Researcher: The starting design is a nanobody against nucleoid-associated protein Rru_A3472.

Nanobody: EVQLVESGGGLVQPGGSLRLSCAASGRTSILLAVGWFRQAPGKGRELVASILLSKDITYYPDSVEGRFTISRDNAKRMVYLQMNSLRAEDTAVYYCAAERITPGLQPEYYWGQGTQVTVSS

Target: MKNIGQMLKQAQQLQTRMAEVQEELKAMDVSGQSAAGMCVVTLDGKGGVRSIKIDPSLVDPKETEVMEDLIVAAFNDAKAKVDEMVKEKMSELTGGLKLPPGMSLPF

The two are predicted to dock like this:
Amino acid sequence: MKNIGQMLKQAQQLQTRMAEVQEELKAMDVSGQSAAGMCVVTLDGKGGVRSIKIDPSLVDPKETEVMEDLIVAAFNDAKAKVDEMVKEKMSELTGGLKLPPGMSLPF
Amino acid sequence: EVQLVESGGGLVQPGGSLRLSCAASGRTSILLAVGWFRQAPGKGRELVASILLSKDITYYPDSVEGRFTISRDNAKRMVYLQMNSLRAEDTAVYYCAAERITPGLQPEYYWGQGTQVTVSS
Repeated sequence: MKNIGQMLKQAQQLQTRMAEVQEELKAMDVSGQSAAGMCVVTLDGKGGVRSIKIDPSLVDPKETEVMEDLIVAAFNDAKAKVDEMVKEKMSELTGGLKLPPGMSLPF
Repeated sequence: EVQLVESGGGLVQPGGSLRLSCAASGRTSILLAVGWFRQAPGKGRELVASILLSKDITYYPDSVEGRFTISRDNAKRMVYLQMNSLRAEDTAVYYCAAERITPGLQPEYYWGQGTQVTVSS
């Protein structure tokens, strides 16, 4: 068993790396789409909304529910991509490590 | 549940034309849209044309500059991509993809296996 000082240093290094990952995620742009690219939502890696682009051909005042559903679908696509990217980065960070009881990751 | 098969790829000289076909089978009535995507070596997959099946609304990114046209034949369950004035940079594997929106408002895609287009003199 490694001494307590080594375990504390490793825990501090993990927390520093986690903070770095959080900043990397904030700098990313992640796009999701629906209607085969006619509706595009862009999120940052933390799920913050950057933009929504809707092709003008989808705009119909008599069918607003369809456009709303397509926007939601594009958001869901972008969110799924953000979740997968976060999962991948956290797997790289925590490869082979088990978190102590009560410790949680900041995402 | 939905199967897509691309065809029509091949070797063509710069300035030439090709017509790609996408045959759809299975429960095609659930589909919202069909798109053509391409992937060059070492690059991500990029949309080059799409069509919304309910209204035949088409979309093209600026990168194809009016050279590509998507169309469909409902009776034959076919979607086509006409590619004109081909350039070396159009060389890629071309994929047909069909989209449905689930009841939970999640986009779901069905992909073909791709067809190679090579533009070389």

Numbering each chain sequentially, without an antibody scheme, how does it sit?

Modeller: The structures and binding outcomes here are all predicted, not measured. Binder Leu32, Ala33, Ser50, Leu52, Ile57, Tyr59 and Glu99 gather around target residues Ser34 to Met38, a short loop and its flanking strand ends. In CDR3, Ile101, Leu105, Gln106 and Pro107 lie against the target helix spanning Asp69 to Asp77. Binder Lys55 forms salt bridges with target Asp60 and Glu63.

Researcher: With that as the baseline, what happens to binding in the Leu105Tyr mutant?

Modeller: It is predicted to go down. Leu105 rests against target Asp69 and Val72, and its backbone hydrogen-bonds to target Asn76. Tyrosine may suit that spot less well, but the mutant has no reliable pose to show why.

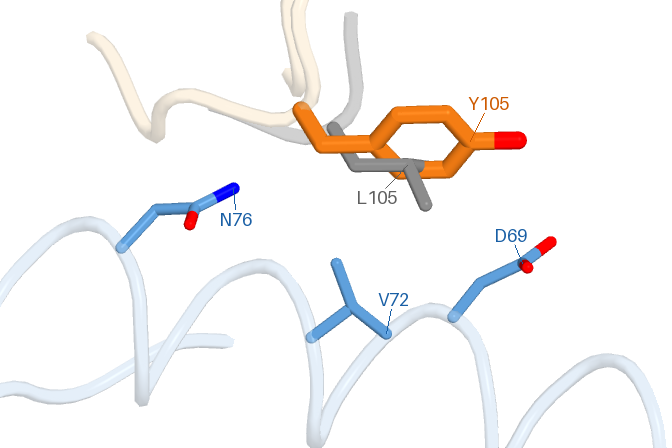
Leu105Tyr, with the old side chain gray, the new one orange, and target Asp69, Val72 and Asn76 blue. Throughout, dashed lines are the polar contacts of just the one model drawn; the text counts only contacts that most of the models share.

Researcher: Up, down, or flat: binding after Ser50Arg/Leu52Phe/Leu105Gly?

Modeller: Down, in the prediction, with no convincing placement. Ser50 hydrogen-bonds to the backbone of target Ala36, and Leu52 meets target Met38. Larger residues could crowd that loop while glycine strips a side chain from the helix contact, but the effects cannot be separated.

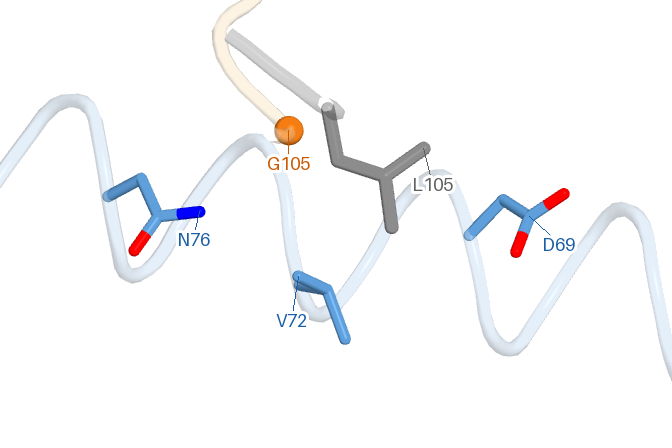
Leu105Gly beside target Asp69, Val72 and Asn76.

Researcher: Does binding get worse or better with Pro107Val?

Modeller: Better, the prediction says, so this becomes the baseline. Proline contacts target Ala73 and Asp77; valine keeps Ala73 and reaches target Ser34. Its branched side chain may fill the space between helix and strand more snugly.

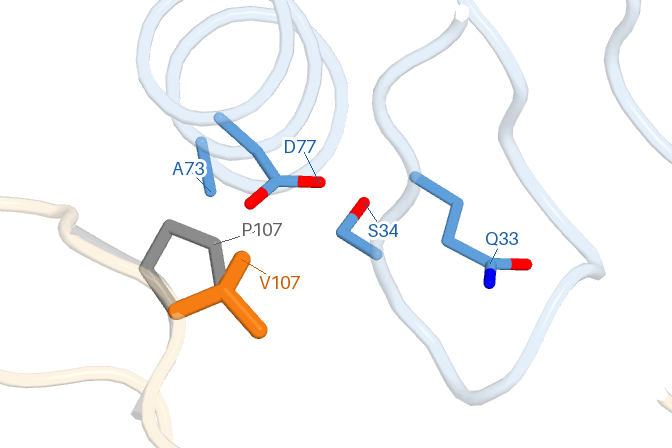
Pro107Val with target Gln33, Ser34, Ala73 and Asp77.

Researcher: What happens to binding with Ile57Thr/Leu105Thr?

Modeller: It is expected to fall sharply, and the pose is uncertain. Ile57 normally lies against target Met38 and Ser57. Both replacements put a smaller, more polar residue at a packing site, so either could be responsible.

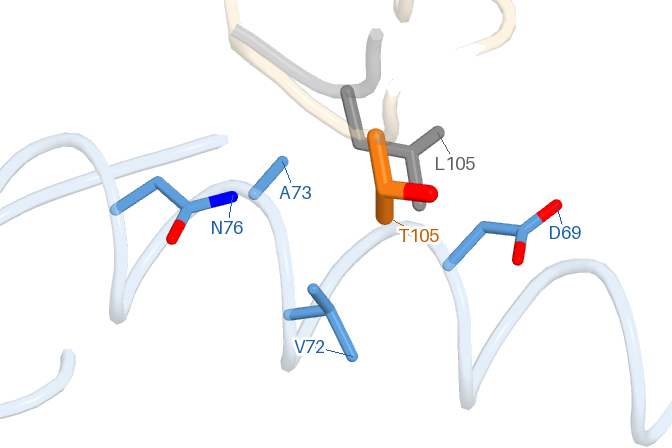
Leu105Thr with target Asp69, Val72, Ala73 and Asn76.

Researcher: Up, down, or flat after Val107Ala?

Modeller: Far down, as computed. Valine's packing against target Ser34 and Ala73 gives way to glancing contact with target Gln33 and Ala73. Binder Ala33 gains contact with target Ala35, but a lone methyl at 107 seems too short.

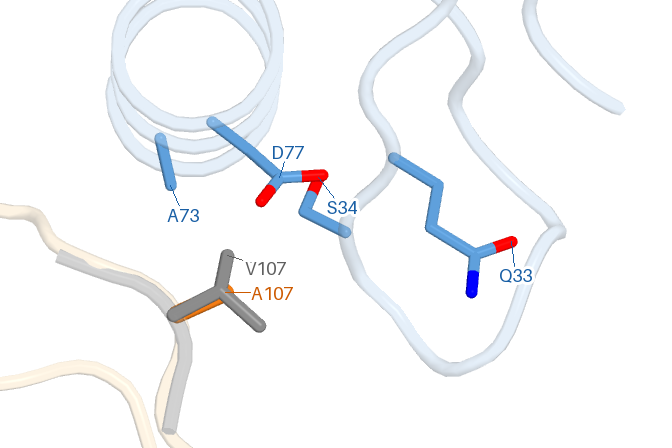
Val107Ala with target Gln33, Ser34, Ala73 and Asp77.

Researcher: Is binding worse or better with Thr58Ile?

Modeller: Most likely neither, by the prediction, so the baseline keeps threonine. Either residue only brushes target Met38, suggesting this CDR2 side chain contributes little.

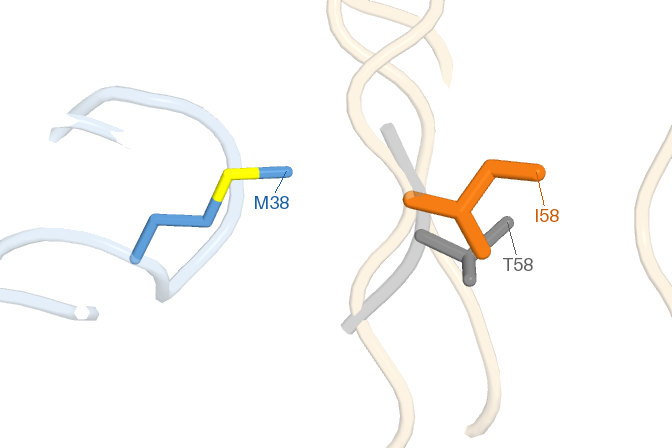
Thr58Ile near target Met38.

Researcher: What happens in the Asp56Gly/Gln106Ile mutant?

Modeller: Predicted binding stays put, and neither replacement is kept. Position 56 has no lasting target contact either way. Isoleucine leans on target Asn76 as glutamine does, so that contact may not need an amide.

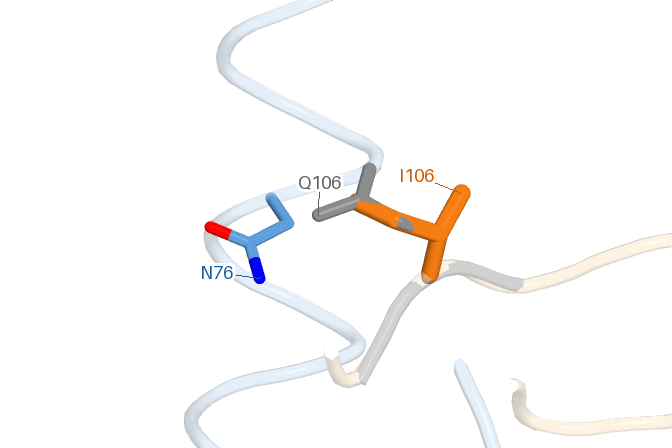
Gln106Ile beside target Asn76.

Researcher: Up, down, or flat: binding after Arg100Thr?

Modeller: Steeply down, as modelled. Neither residue holds a target contact, though binder Leu32 loses its packing against target Ala35. Arginine might support CDR3's shape, but direct contacts don't explain the drop.

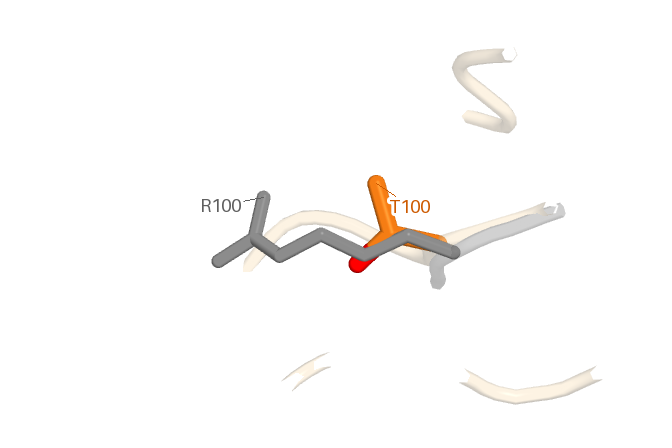
Arg100Thr, with no target residue near enough to draw.

Researcher: Does Glu99Asn make binding worse or better?

Modeller: Much worse is the prediction, with no dependable pose. Glu99 sits against target Ser34 and Ala35 and hydrogen-bonds to the backbone of target Ala35 and Ala36. A carboxylate suits backbone NH groups, and the shorter, neutral asparagine probably cannot reproduce those bonds.

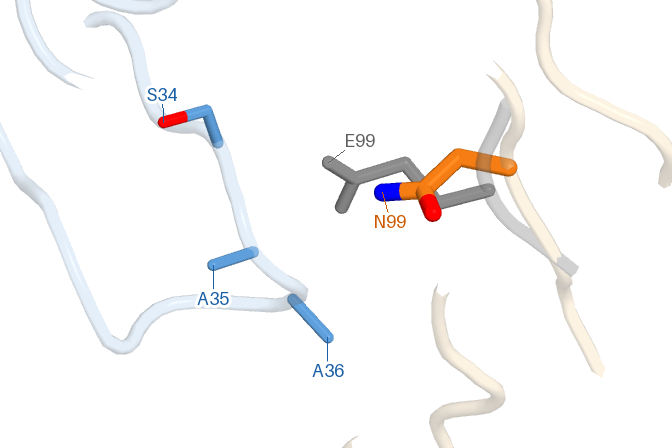
Glu99Asn laid onto the baseline pose, with target Ser34, Ala35 and Ala36.

Researcher: What happens to binding with Ile51Val?

Modeller: It is expected to hold level, and isoleucine stays. A faint contact with target Met38 disappears while binder Val107 picks up target Asp77, apparently with little net effect.

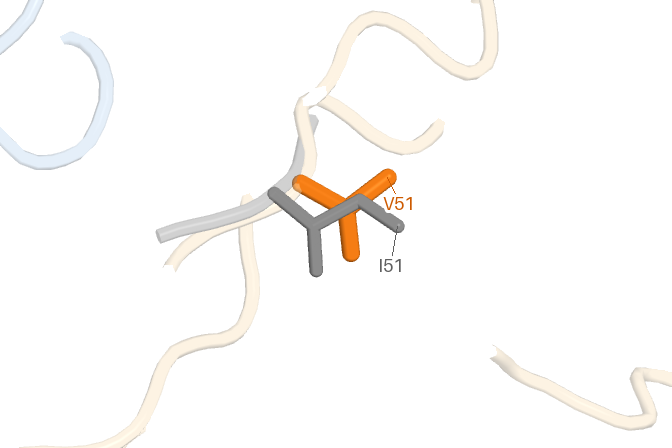
Ile51Val, with no target residue near enough to draw.

Researcher: Up, down, or flat after Ile57Glu/Ile101Met/Leu105Tyr?

Modeller: Far down in the prediction, with the placement unresolved. Glutamate would bring charge beside target Met38, while the other replacements alter packing on target Ala73 and Val72. No single one can be blamed.

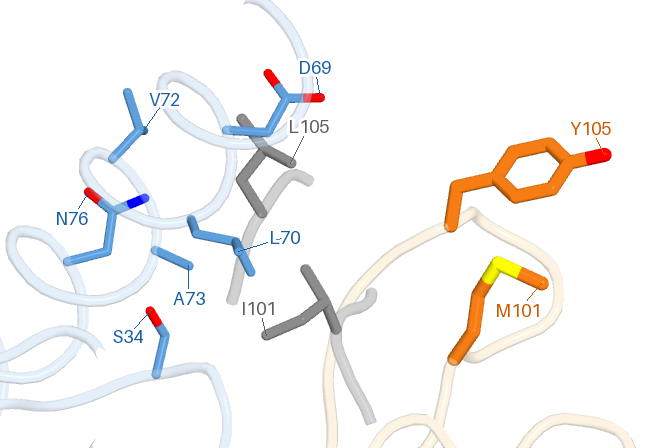
Leu105Tyr and Ile101Met laid onto the baseline pose, with target residues including Asp69, Val72, Ala73 and Asn76.

Researcher: Is Leu105Tyr alone worse or better now that the baseline carries Val107?

Modeller: Much worse, as computed. Tyrosine retains leucine's contacts with target Asp69, Val72 and Asn76. Elsewhere, binder Leu32 lets go of target Ala35 and binder Gln106 of target Asn76, while binder Ala33 and Val107 gain target Ala35 and Asp77, respectively. The ring may fit only by shifting the interface.

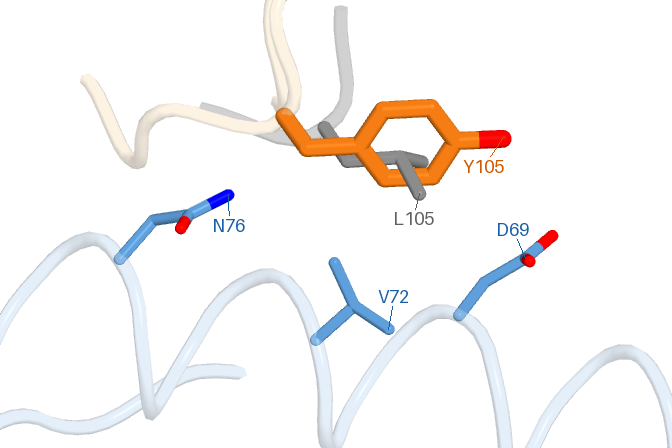
Leu105Tyr beside target Asp69, Val72 and Asn76.

Researcher: What happens in the Ala33Leu/Leu52Glu/Tyr59Phe mutant?

Modeller: Predicted binding drops heavily, and no trustworthy pose emerges. In the baseline, Leu52 covers target Ala35 and Met38, Tyr59 covers target Gly37 and Met38, and Ala33 grazes the loop. Charge on that nonpolar patch is a plausible cause, though added bulk at 33 or the missing hydroxyl could contribute.

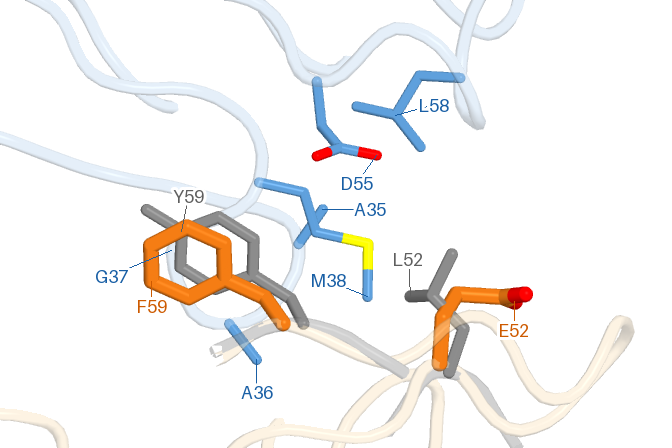
Tyr59Phe and Leu52Glu laid onto the baseline pose, with target Ala35 to Met38, Asp55 and Leu58.

Researcher: Up, down, or flat: binding after Gly35Ala/Tyr109Leu?

Modeller: Up, by the prediction, and both join the baseline. The new alanine lightly touches target Ala36, leucine skims target Gln33 as tyrosine does, and binder Glu99 gains a hydrogen bond to that glutamine. The benefit may be indirect, and neither replacement can take sole credit.

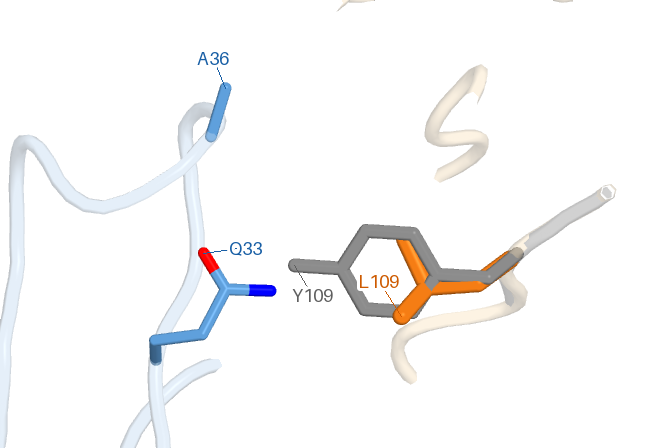
Tyr109Leu with target Gln33 and Ala36.

Researcher: Does binding get worse or better with Ala33Phe/Glu99Tyr/Val107Glu?

Modeller: Far worse, as modelled, without a credible pose. Tyrosine removes the carboxylate that grips the target loop, phenylalanine may crowd target Ala36, and glutamate at 107 could repel target Asp77. Any of these might account for it.

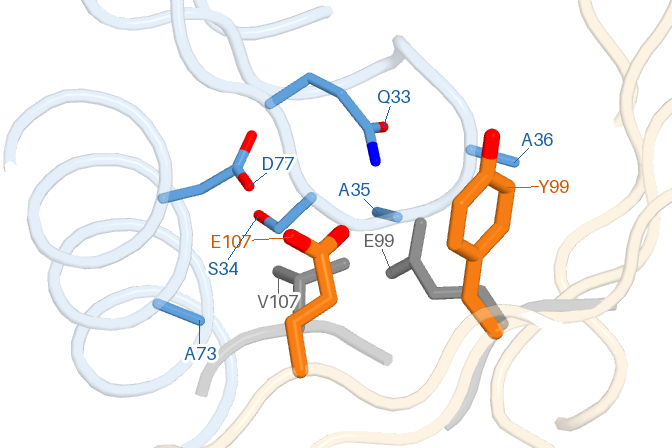
Glu99Tyr and Val107Glu laid onto the baseline pose, with target Gln33 to Ala36, Ala73 and Asp77.

Researcher: What happens with Asp56Gly/Tyr59Leu/Gly104Arg?

Modeller: Binding is predicted to go up, and all three carry forward. Leu59 meets target Gly37 and Met38, where the baseline's tyrosine meets only Met38. Position 56 stays out of contact, and 104 still just grazes target Asn76. A closer fit at 59 is plausible, but no mutant isolates it.

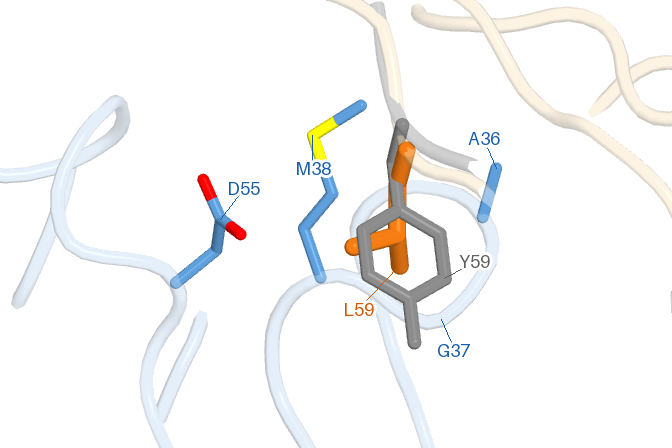
Tyr59Leu with target Ala36, Gly37, Met38 and Asp55.

Researcher: Up, down, or flat after Ser50Leu/Ile101His?

Modeller: Sharply down in the prediction, with no settled pose. Leucine cannot make serine's hydrogen bond to target Ala36, and histidine would set a polar ring against target Ala73. Either or both could matter.

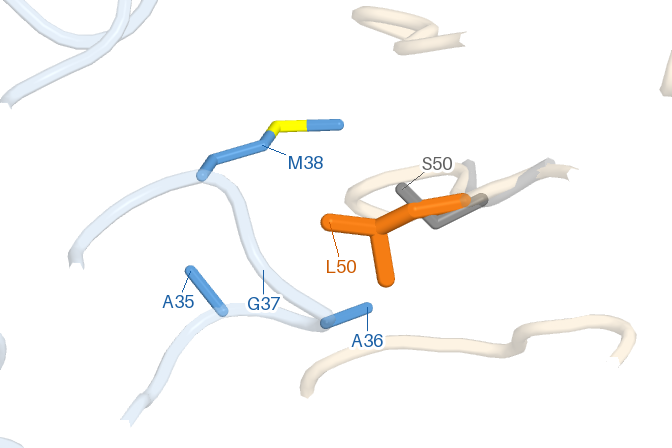
Ser50Leu laid onto the baseline pose, with target Ala35 to Met38.

Researcher: Which design comes out best overall?

Modeller: The one carrying Gly35Ala/Asp56Gly/Tyr59Leu/Gly104Arg/Pro107Val/Tyr109Leu. Its predicted binding is far better than the start's, with moderate confidence in the interface.

Its sequence: EVQLVESGGGLVQPGGSLRLSCAASGRTSILLAVAWFRQAPGKGRELVASILLSKGITLYPDSVEGRFTISRDNAKRMVYLQMNSLRAEDTAVYYCAAERITPRLQVELYWGQGTQVTVSS

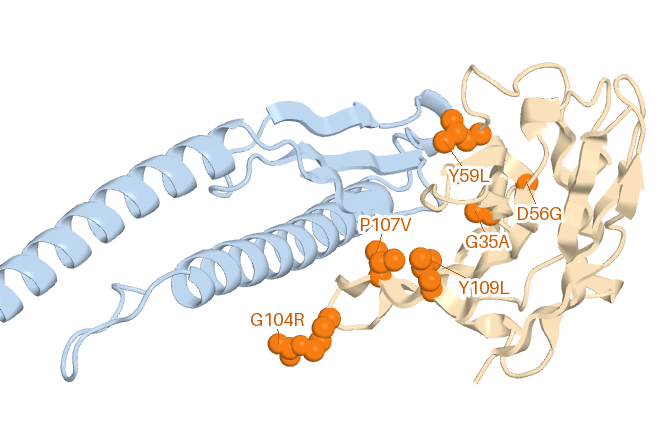
The final complex, with the target pale blue, the binder pale orange and side chains that differ from the start as orange spheres.

Researcher: What does this target want from a binder?

Modeller: At the target's Ala35 and Ala36, the predictions favor hydrogen bonds to the backbone, supplied by binder Glu99 and a small Ser50. Around them they favor aliphatic packing: binder Leu32, Leu52, Ile57 and Leu59 over target Ala35, Gly37 and Met38. Along the target helix they favor binder Ile101, Leu105 and Val107, with valine preferred to proline or alanine, while 106 appears to accept glutamine or isoleucine.

They argue against tyrosine at binder position 105, asparagine at 99, and threonine at 100, even though Arg100 makes no steady target contact. More tentatively, because the evidence comes from combined replacements, they disfavor bulk at binder positions 33 and 50, and acidic residues at 52, 57 and 107.